# Shaping a minibinder against a DUF4251 domain-containing protein

The binder covers a helix, several strands and neighbouring loops of a DUF4251 domain-containing protein from Winogradskyella flava, a surface mixing aromatic and charged side chains.

Target sequence: MMKHFSVIALLFSLVATSFSGAQTKTTQKEKFETQYNATKTLVKSKSYTYIGEVVFNDEKRELLQAETNYIDINNSDVLSIIQALGQKQPVEVNGSIDNYSVNFDDGKQVIVITFVSNANEFLIEIKPTGKAFLTMNASGLLIKQAGFIKPL

Starting binder, 90 residues: MEISKEEFEEILDKLFNMTEEEAKKYLEENEIKGGKKKVKIVKGGKEIYELTFKNPKTGKEYTVELNVSEYIEMLEEMKAVGIEFKEVLE

Here is the predicted structure of the unmutated complex.
């Protein structure tokens, strides 16, 4: 007896010709500029929360509950509760932030935030859409998530 | 027929710096058109995502295969250039 794998067919929309009418002279980059600048301001404030929505690896993914999966960044301090795929207990970090670094790639409108706390390594990459991608290394346990950032 | 993930990402990066009209012209000149995406769950419980693009002039299909991590990131890159996939359940 053979099991059949389910196939999900998705319709792909072409690059939108947009409802902007005859004045379609802005690039996609320009359309995201306001959001990108707002995100830059939030990241520079060092007062924001990462909220994880999905935890994943190369093979599978699981939905997260926002109320129980976050990183609060408040100047020099972090409070982090981050679920790893396949683990029963979240990784909790409460401590000082070390080596906080931010790279703003204005051309691609990508922001990369890195820091360390209690030997745990954090990397957050924010895409032009505002989607935030977390990579965390907690004592060799690699955690990947996708979510967003917001003000504290 | 397949294109690599890297080839597809290069196209998305170029589209990000184009207006709608430029992007439309670029895609037409390079015979790249949006198509249907198939999502497959392959043997062993691994999820694999196939994105299929169709050249409307020749009917030729192009595919790219992504693992879960690549797919999640690629979706955001596609959204940034105005490409959205609609999931069709079968």
């Amino acid at each position: 007896m053979m099991k059949h794998f389910s196939v999900i067919a998705l319709l792909f929309s072409l690059v939108a010709t947009s409802f902007s009418g005859a004045q379609t002279k802005t690039t996609q980059k320009e359309k995201f500029e306001t959001q990108y600048n707002a995100t830059k301001t939030l990241v520079k404030s060092k007062s924001y929360t990462y909220i994880g929505e999905v935890v994943f690896n190369d093979e599978k993914r699981e939905l997260l509950q926002a109320e129980t999966n976050y990183i609060d960044i408040n100047n020099s301090d972090v409070l982090s509760i981050i679920q790893a795929l396949g683990q029963k207990q979240p990784v909790e970090v409460n401590g000082s932030i070390d080596n906080y670094s931010v790279n703003f790639d204005d051309g691609k409108q990508v922001i990369v935030i890195t820091f360390v706390s209690n030997a745990n390594e954090f990397l957050i990459e924010i895409k032009p859409t505002g989607k935030a991608f977390l990579t965390m290394n907690a004592s060799g346990l690699l955690i990947k998530q996708a979510g967003f950032i917001k003000p504290l | 027929m397949e294109i690599s993930k890297e080839e597809f990402e290069e196209i998305l990066d170029k589209l990000f710096n184009m207006t709608e009209e430029e992007a439309k012209k670029y895609l037409e000149e390079n015979e790249i058109k949006g198509g249907k995406k198939k999502v497959k769950i392959v043997k062993g419980g691994k999820e694999i995502y196939e994105l299929t693009f169709k050249n409307p002039k020749t009917g030729k299909e192009y595919t790219v295969e992504l693992n879960v991590s690549e797919y999640i990131e690629m979706l955001e890159e596609m959204k940034a250039v105005g490409i959205e996939f609609k999931e069709v359940l079968e």

All structures and changes in binding described here come from computation, not experiment.

## Trial 1

What follows from K to Y at position 54, E to I at 61, T to I at 63 and E to D at 76?

The set is predicted to be advantageous and is carried forward. Only position 76, in helix 3, steadily touches the target. The shorter aspartate keeps its hydrogen bond to target T129 and its contact with K131, but leaves K127 and F133. The binder also shifts, and no single mutation can be credited.

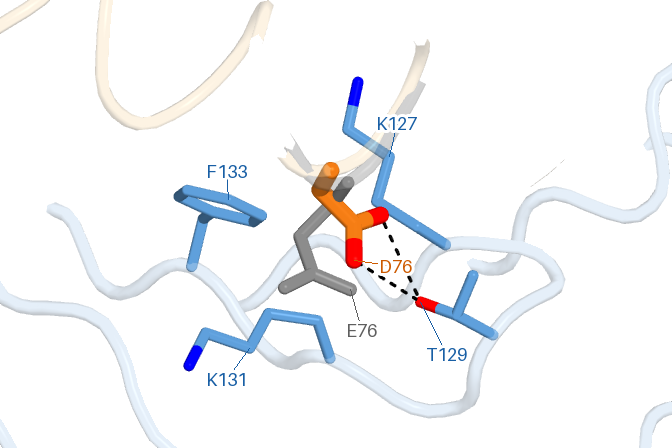
E to D at position 76 (old side chain gray, new orange) beside target K127, T129, K131 and F133 (blue). Each close-up shows one of several predicted models, with close polar atoms joined by dashes; a bond that most other predictions lack is treated as absent in the text.

## Trial 2

How does the binder fare with L to F at position 15, F to Y at 53, F to M at 85 and V to I at 88?

These mutations are predicted to be damaging. Loop residue M85 settles against target L14, while the others contribute little contact. The contacts do not explain the loss.

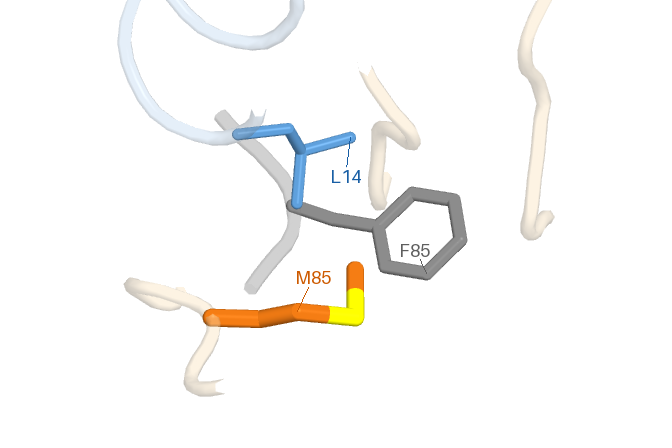
F to M at position 85 near target L14, with the old binder overlaid on the new pose.

## Trial 3

What about E to S at position 20, E to D at 47 and F to L at 85?

They are predicted to be tolerated, changing little, and are not kept. In helix 2, position 20 trades a salt bridge with target K31 for a hydrogen bond to Q28, possibly an even exchange. Binder D47 retains the backbone hydrogen bond to target E59.

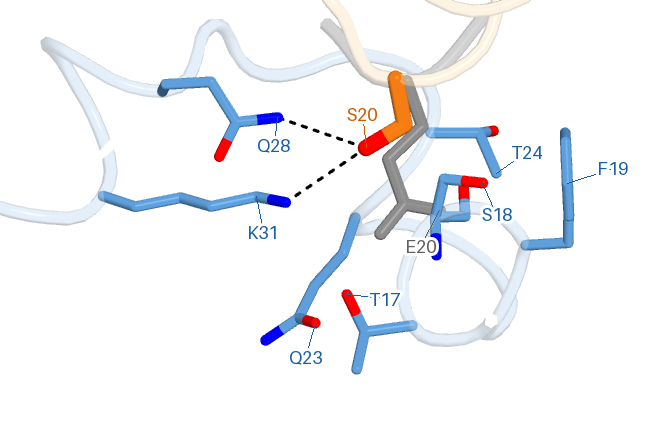
E to S at position 20 near target Q28 and K31.

## Trial 4

What comes of N to F at position 67, V to I at 68, S to A at 69 and K to R at 86?

The predicted effect is severely damaging. At the start of helix 3, position 68 loses its backbone hydrogen bond to target D58, and both its neighbours loosen or lose contact with that residue. This suggests that a close fit against the target loop matters.

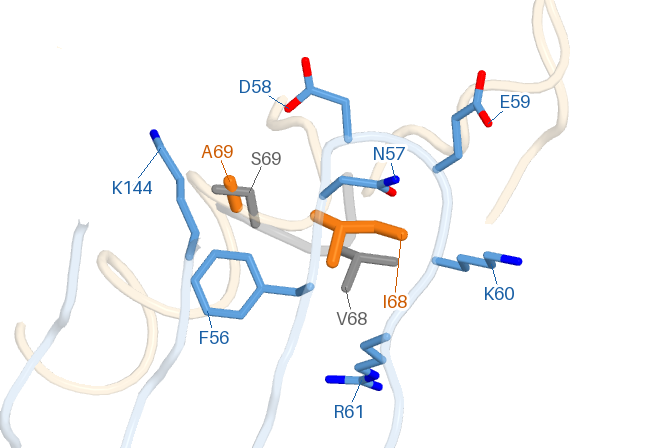
V to I at position 68 and S to A at 69 beside target F56 through R61.

## Trial 5

Where do F to Y at position 16, E to M at 47, N to S at 67 and E to D at 84 lead?

Together they are predicted to be strongly damaging. In helix 1, Y16 gains a hydrogen bond to target Q109 but loses the backbone bond to Q28. In strand 2, M47 loses the one to target E59. The new polar contact may be poor compensation.

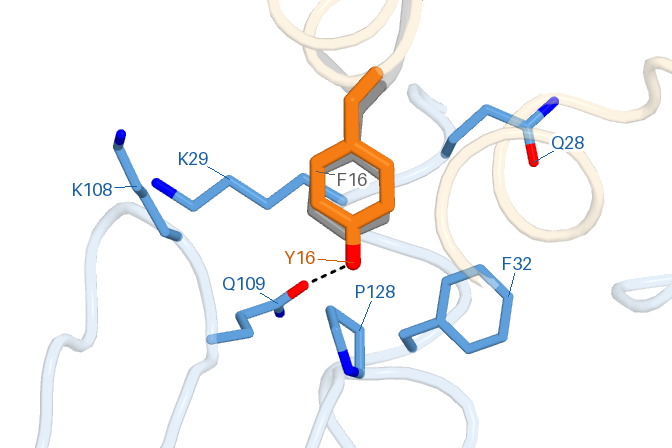
F to Y at position 16 among target Q28, K29, F32, Q109 and P128.

## Trial 6

What happens with L to F at position 27, I to F at 32 and I to W at 72?

A heavily damaging result is predicted. In helix 3, W72 still meets target F56 and R61, but exchanges F133 for V54 as the binder moves. Tryptophan may be too bulky for the space isoleucine fills.

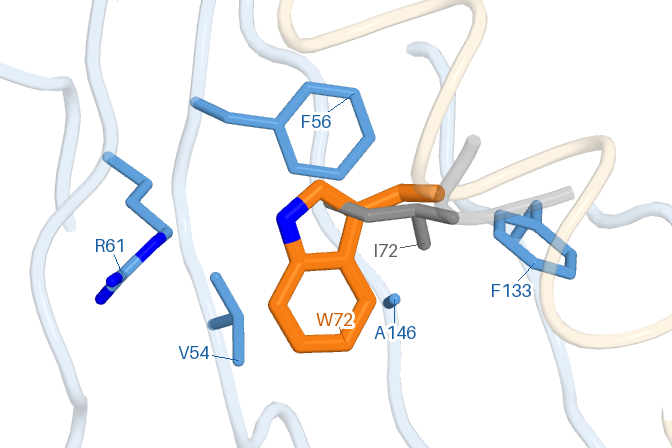
I to W at position 72 among target V54, F56, R61 and F133.

## Trial 7

How do F to Q at position 16, I to Y at 41 and F to A at 53 affect the design?

The combination is predicted to be damaging. Binder F16 lies against target Q28, K29, F32 and P128, whereas glutamine only grazes H4 and Q28. Removing the ring plausibly loosens a hydrophobic anchor.

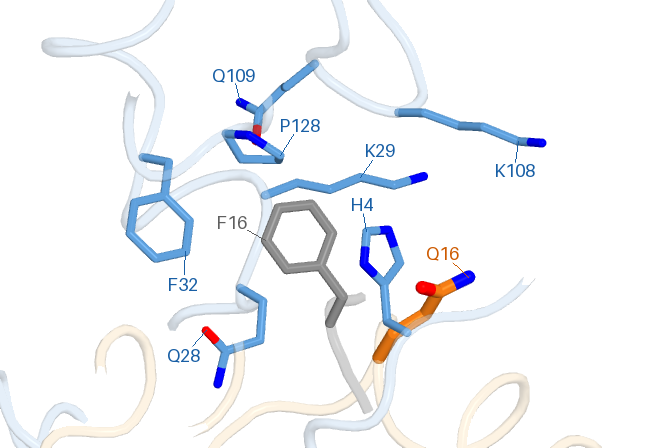
F to Q at position 16 near target H4, Q28, K29, F32 and P128.

## Trial 8

What is the effect of E to D at position 20, N to L at 67 and I to Q at 83?

It is predicted to be damaging. Yet binder D20 keeps the salt bridge to target K31 and adds a hydrogen bond to Q28, while binder L67 still meets target D58. These contacts offer no clear cause.

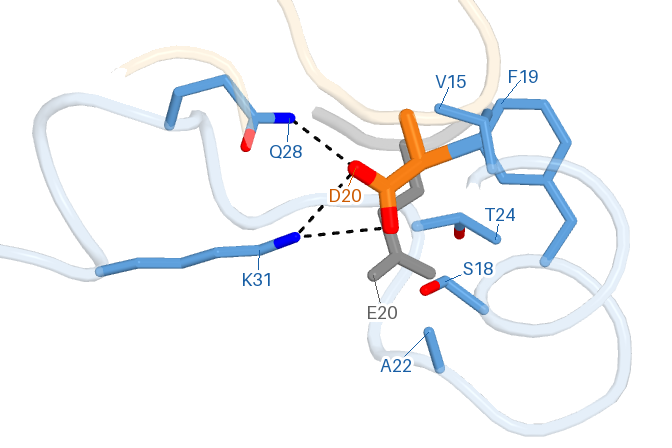
E to D at position 20 near target F19, Q28 and K31.

## Trial 9

What do the loop mutations N to T at position 67, E to Q at 84 and L to T at 89 bring?

They are predicted to be damaging. Binder T67 stays against target D58, but positions 84 and 89 lose touch with the target's N-terminal stretch, and binder I72 parts from target F133. Reduced hydrophobic contact may be responsible.

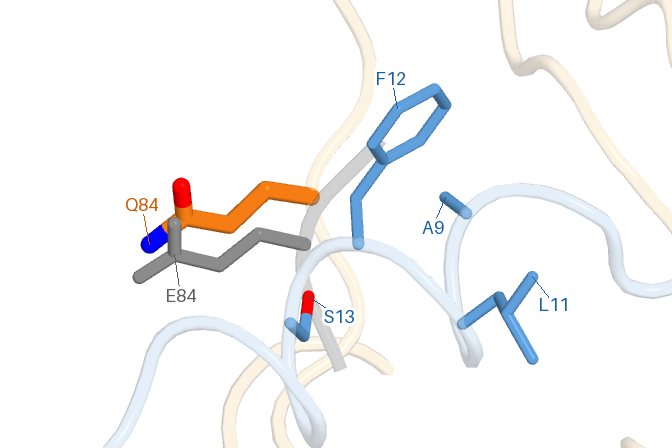
E to Q at position 84 near target L11, F12 and S13.

## Trial 10

How does the design respond to K to L at position 33, F to M at 53, V to Q at 68 and I to Q at 83?

This set is predicted to be severely damaging. Binder Q68 keeps its backbone bond to target D58 but leaves E59, and binder E47 loses its backbone bond to that same glutamate. As in trial 4, a larger residue at 68 may unsettle the fit.

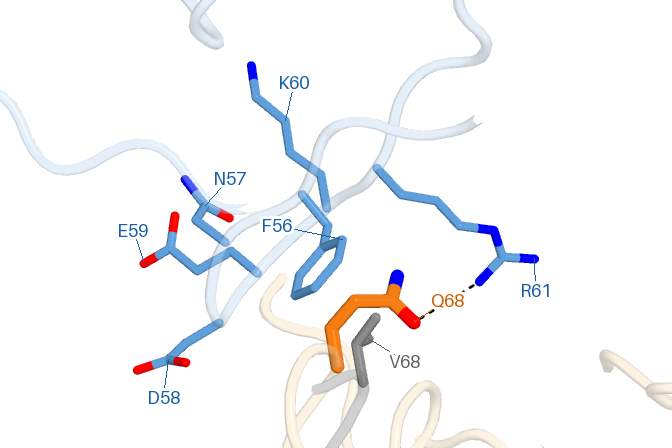
V to Q at position 68 beside target D58, E59, K60 and R61.

## Trial 11

What results from F to V at position 16, F to M at 53 and E to M at 73?

The prediction is a damaging change. Binder V16 keeps a backbone bond to target K29 but none of the ring's packing. Binder M73 removes a negative charge near target E125, though any relief seems outweighed.

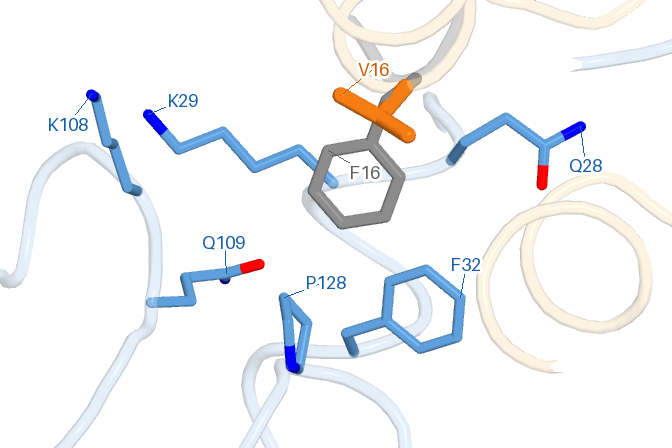
F to V at position 16 near target Q28, K29, F32 and P128.

## Trial 12

What about N to H at position 17, L to K at 27, D to N at 76 and E to P at 84?

These are predicted to be damaging. Binder N76 preserves the hydrogen bond to target T129, so the cause may lie elsewhere: position 27 leaves target L14, and binder D13 loses its salt bridge to target K108.

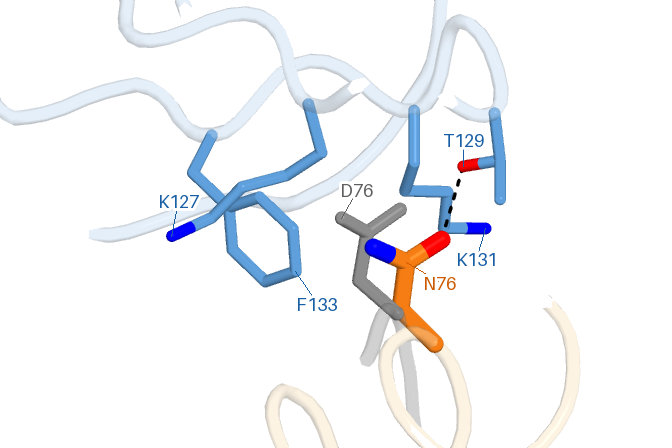
D to N at position 76 near target K127, T129 and K131, with the old binder overlaid on the new pose.

## Trial 13

What follows from E to R at position 50, F to I at 53 and E to K at 73?

The trio is predicted to be advantageous and joins the best design so far. In helix 3, E73 places a like charge near target E125; lysine forms a salt bridge with it and still rests on target F133. Turning repulsion into attraction is the likeliest explanation, since neither strand 2 mutation makes steady contact, but it is not tested alone.

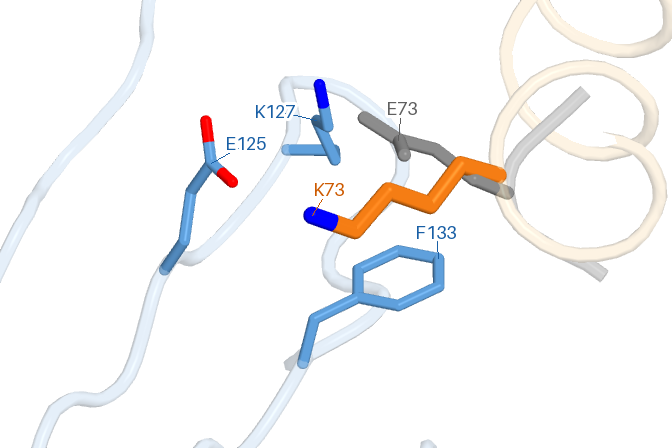
E to K at position 73 beside target E125, K127 and F133.

## Trial 14

How does that design fare with F to L at position 16, E to K at 20 and E to R at 47?

The mutations are predicted to be severely damaging. No reliable binding arrangement emerges, so new contacts cannot be read. Losing the ring against target F32, or placing arginine near target K60, could contribute.

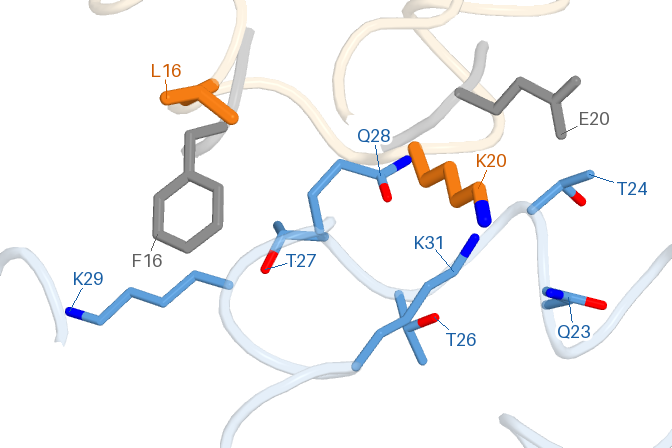
F to L at position 16 and E to K at 20, overlaid on the earlier design's pose near target T24, Q28, K29 and K31.

## Trial 15

What comes of L to A at position 15, F to W at 16 and K to Y at 73?

A strongly damaging effect is predicted. Binder W16 reaches target G107 and Q109 but gives up the backbone bond to Q28. Binder Y73 touches target F56 and F133 but cannot form the salt bridge to E125. Extra aromatic contact apparently fails to replace those bonds.

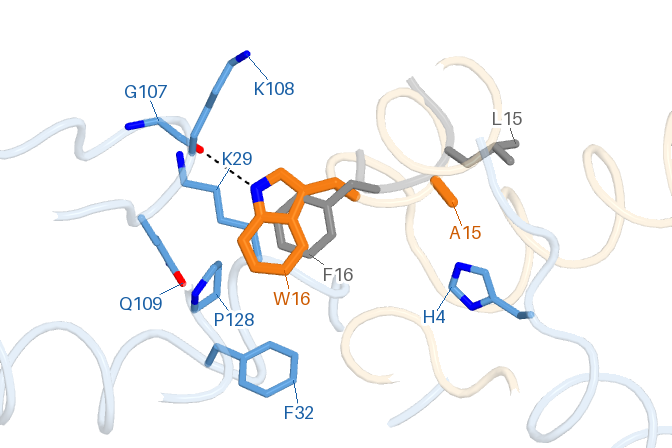
F to W at position 16 and L to A at 15 near target K29, F32, G107, Q109 and P128.

## Trial 16

Where do G to Q at position 35, K to L at 37 and N to T at 67 lead?

They are predicted to be tolerated, with no clear gain, and are not kept. The two strand 1 positions make no lasting target contact, and threonine meets target D58 as asparagine does, which may explain the neutral result.

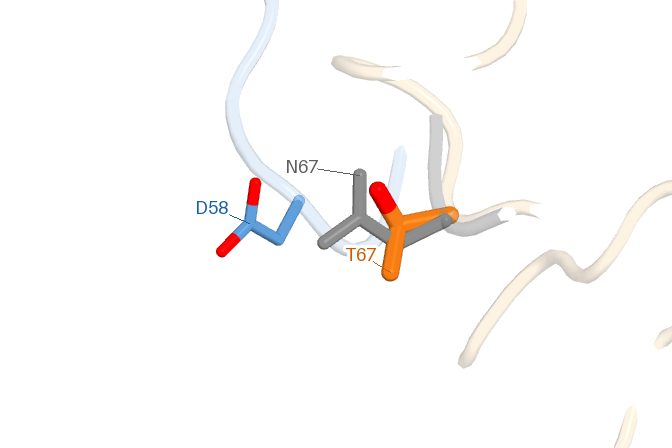
N to T at position 67 beside target D58.

## What this target wants

The best design overall combines trials 1 and 13. It is predicted to bind far better than the starting binder, with a confidently modelled interface.

Final sequence: MEISKEEFEEILDKLFNMTEEEAKKYLEENEIKGGKKKVKIVKGGKEIYRLTIYNPKTGKIYIVELNVSEYIKMLDEMKAVGIEFKEVLE

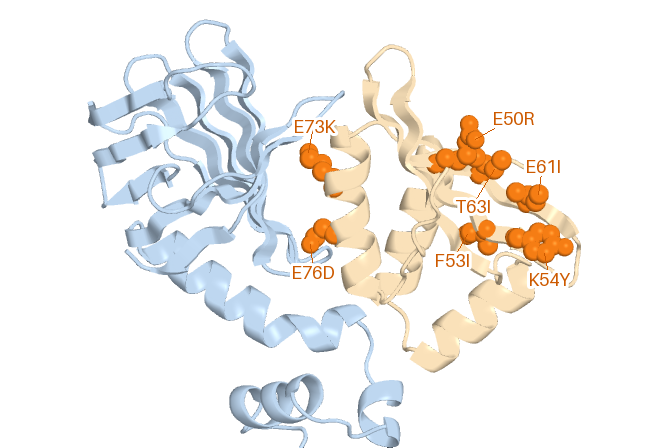
The final complex, with the target pale blue, the binder pale orange and side chains that differ from the start as orange spheres.

Because mutations come in groups, preferences at single positions are inferences. The predictions favor phenylalanine at binder position 16, against target F32 and P128 and backbone-bonded to Q28 and K29. They also favor compact valine at 68 and an acidic residue at 47, whose backbones bond to target D58 and E59 respectively.

Along helix 3, they favor a small serine at 69 beside target D58, a medium-sized hydrophobic isoleucine at 72 against target F56 and R61, a positive lysine at 73 facing target E125, and a short hydrogen-bonding aspartate at 76 beside target T129. They argue against replacing binder F16, enlarging positions 68 or 72, and putting negative charge next to target E125.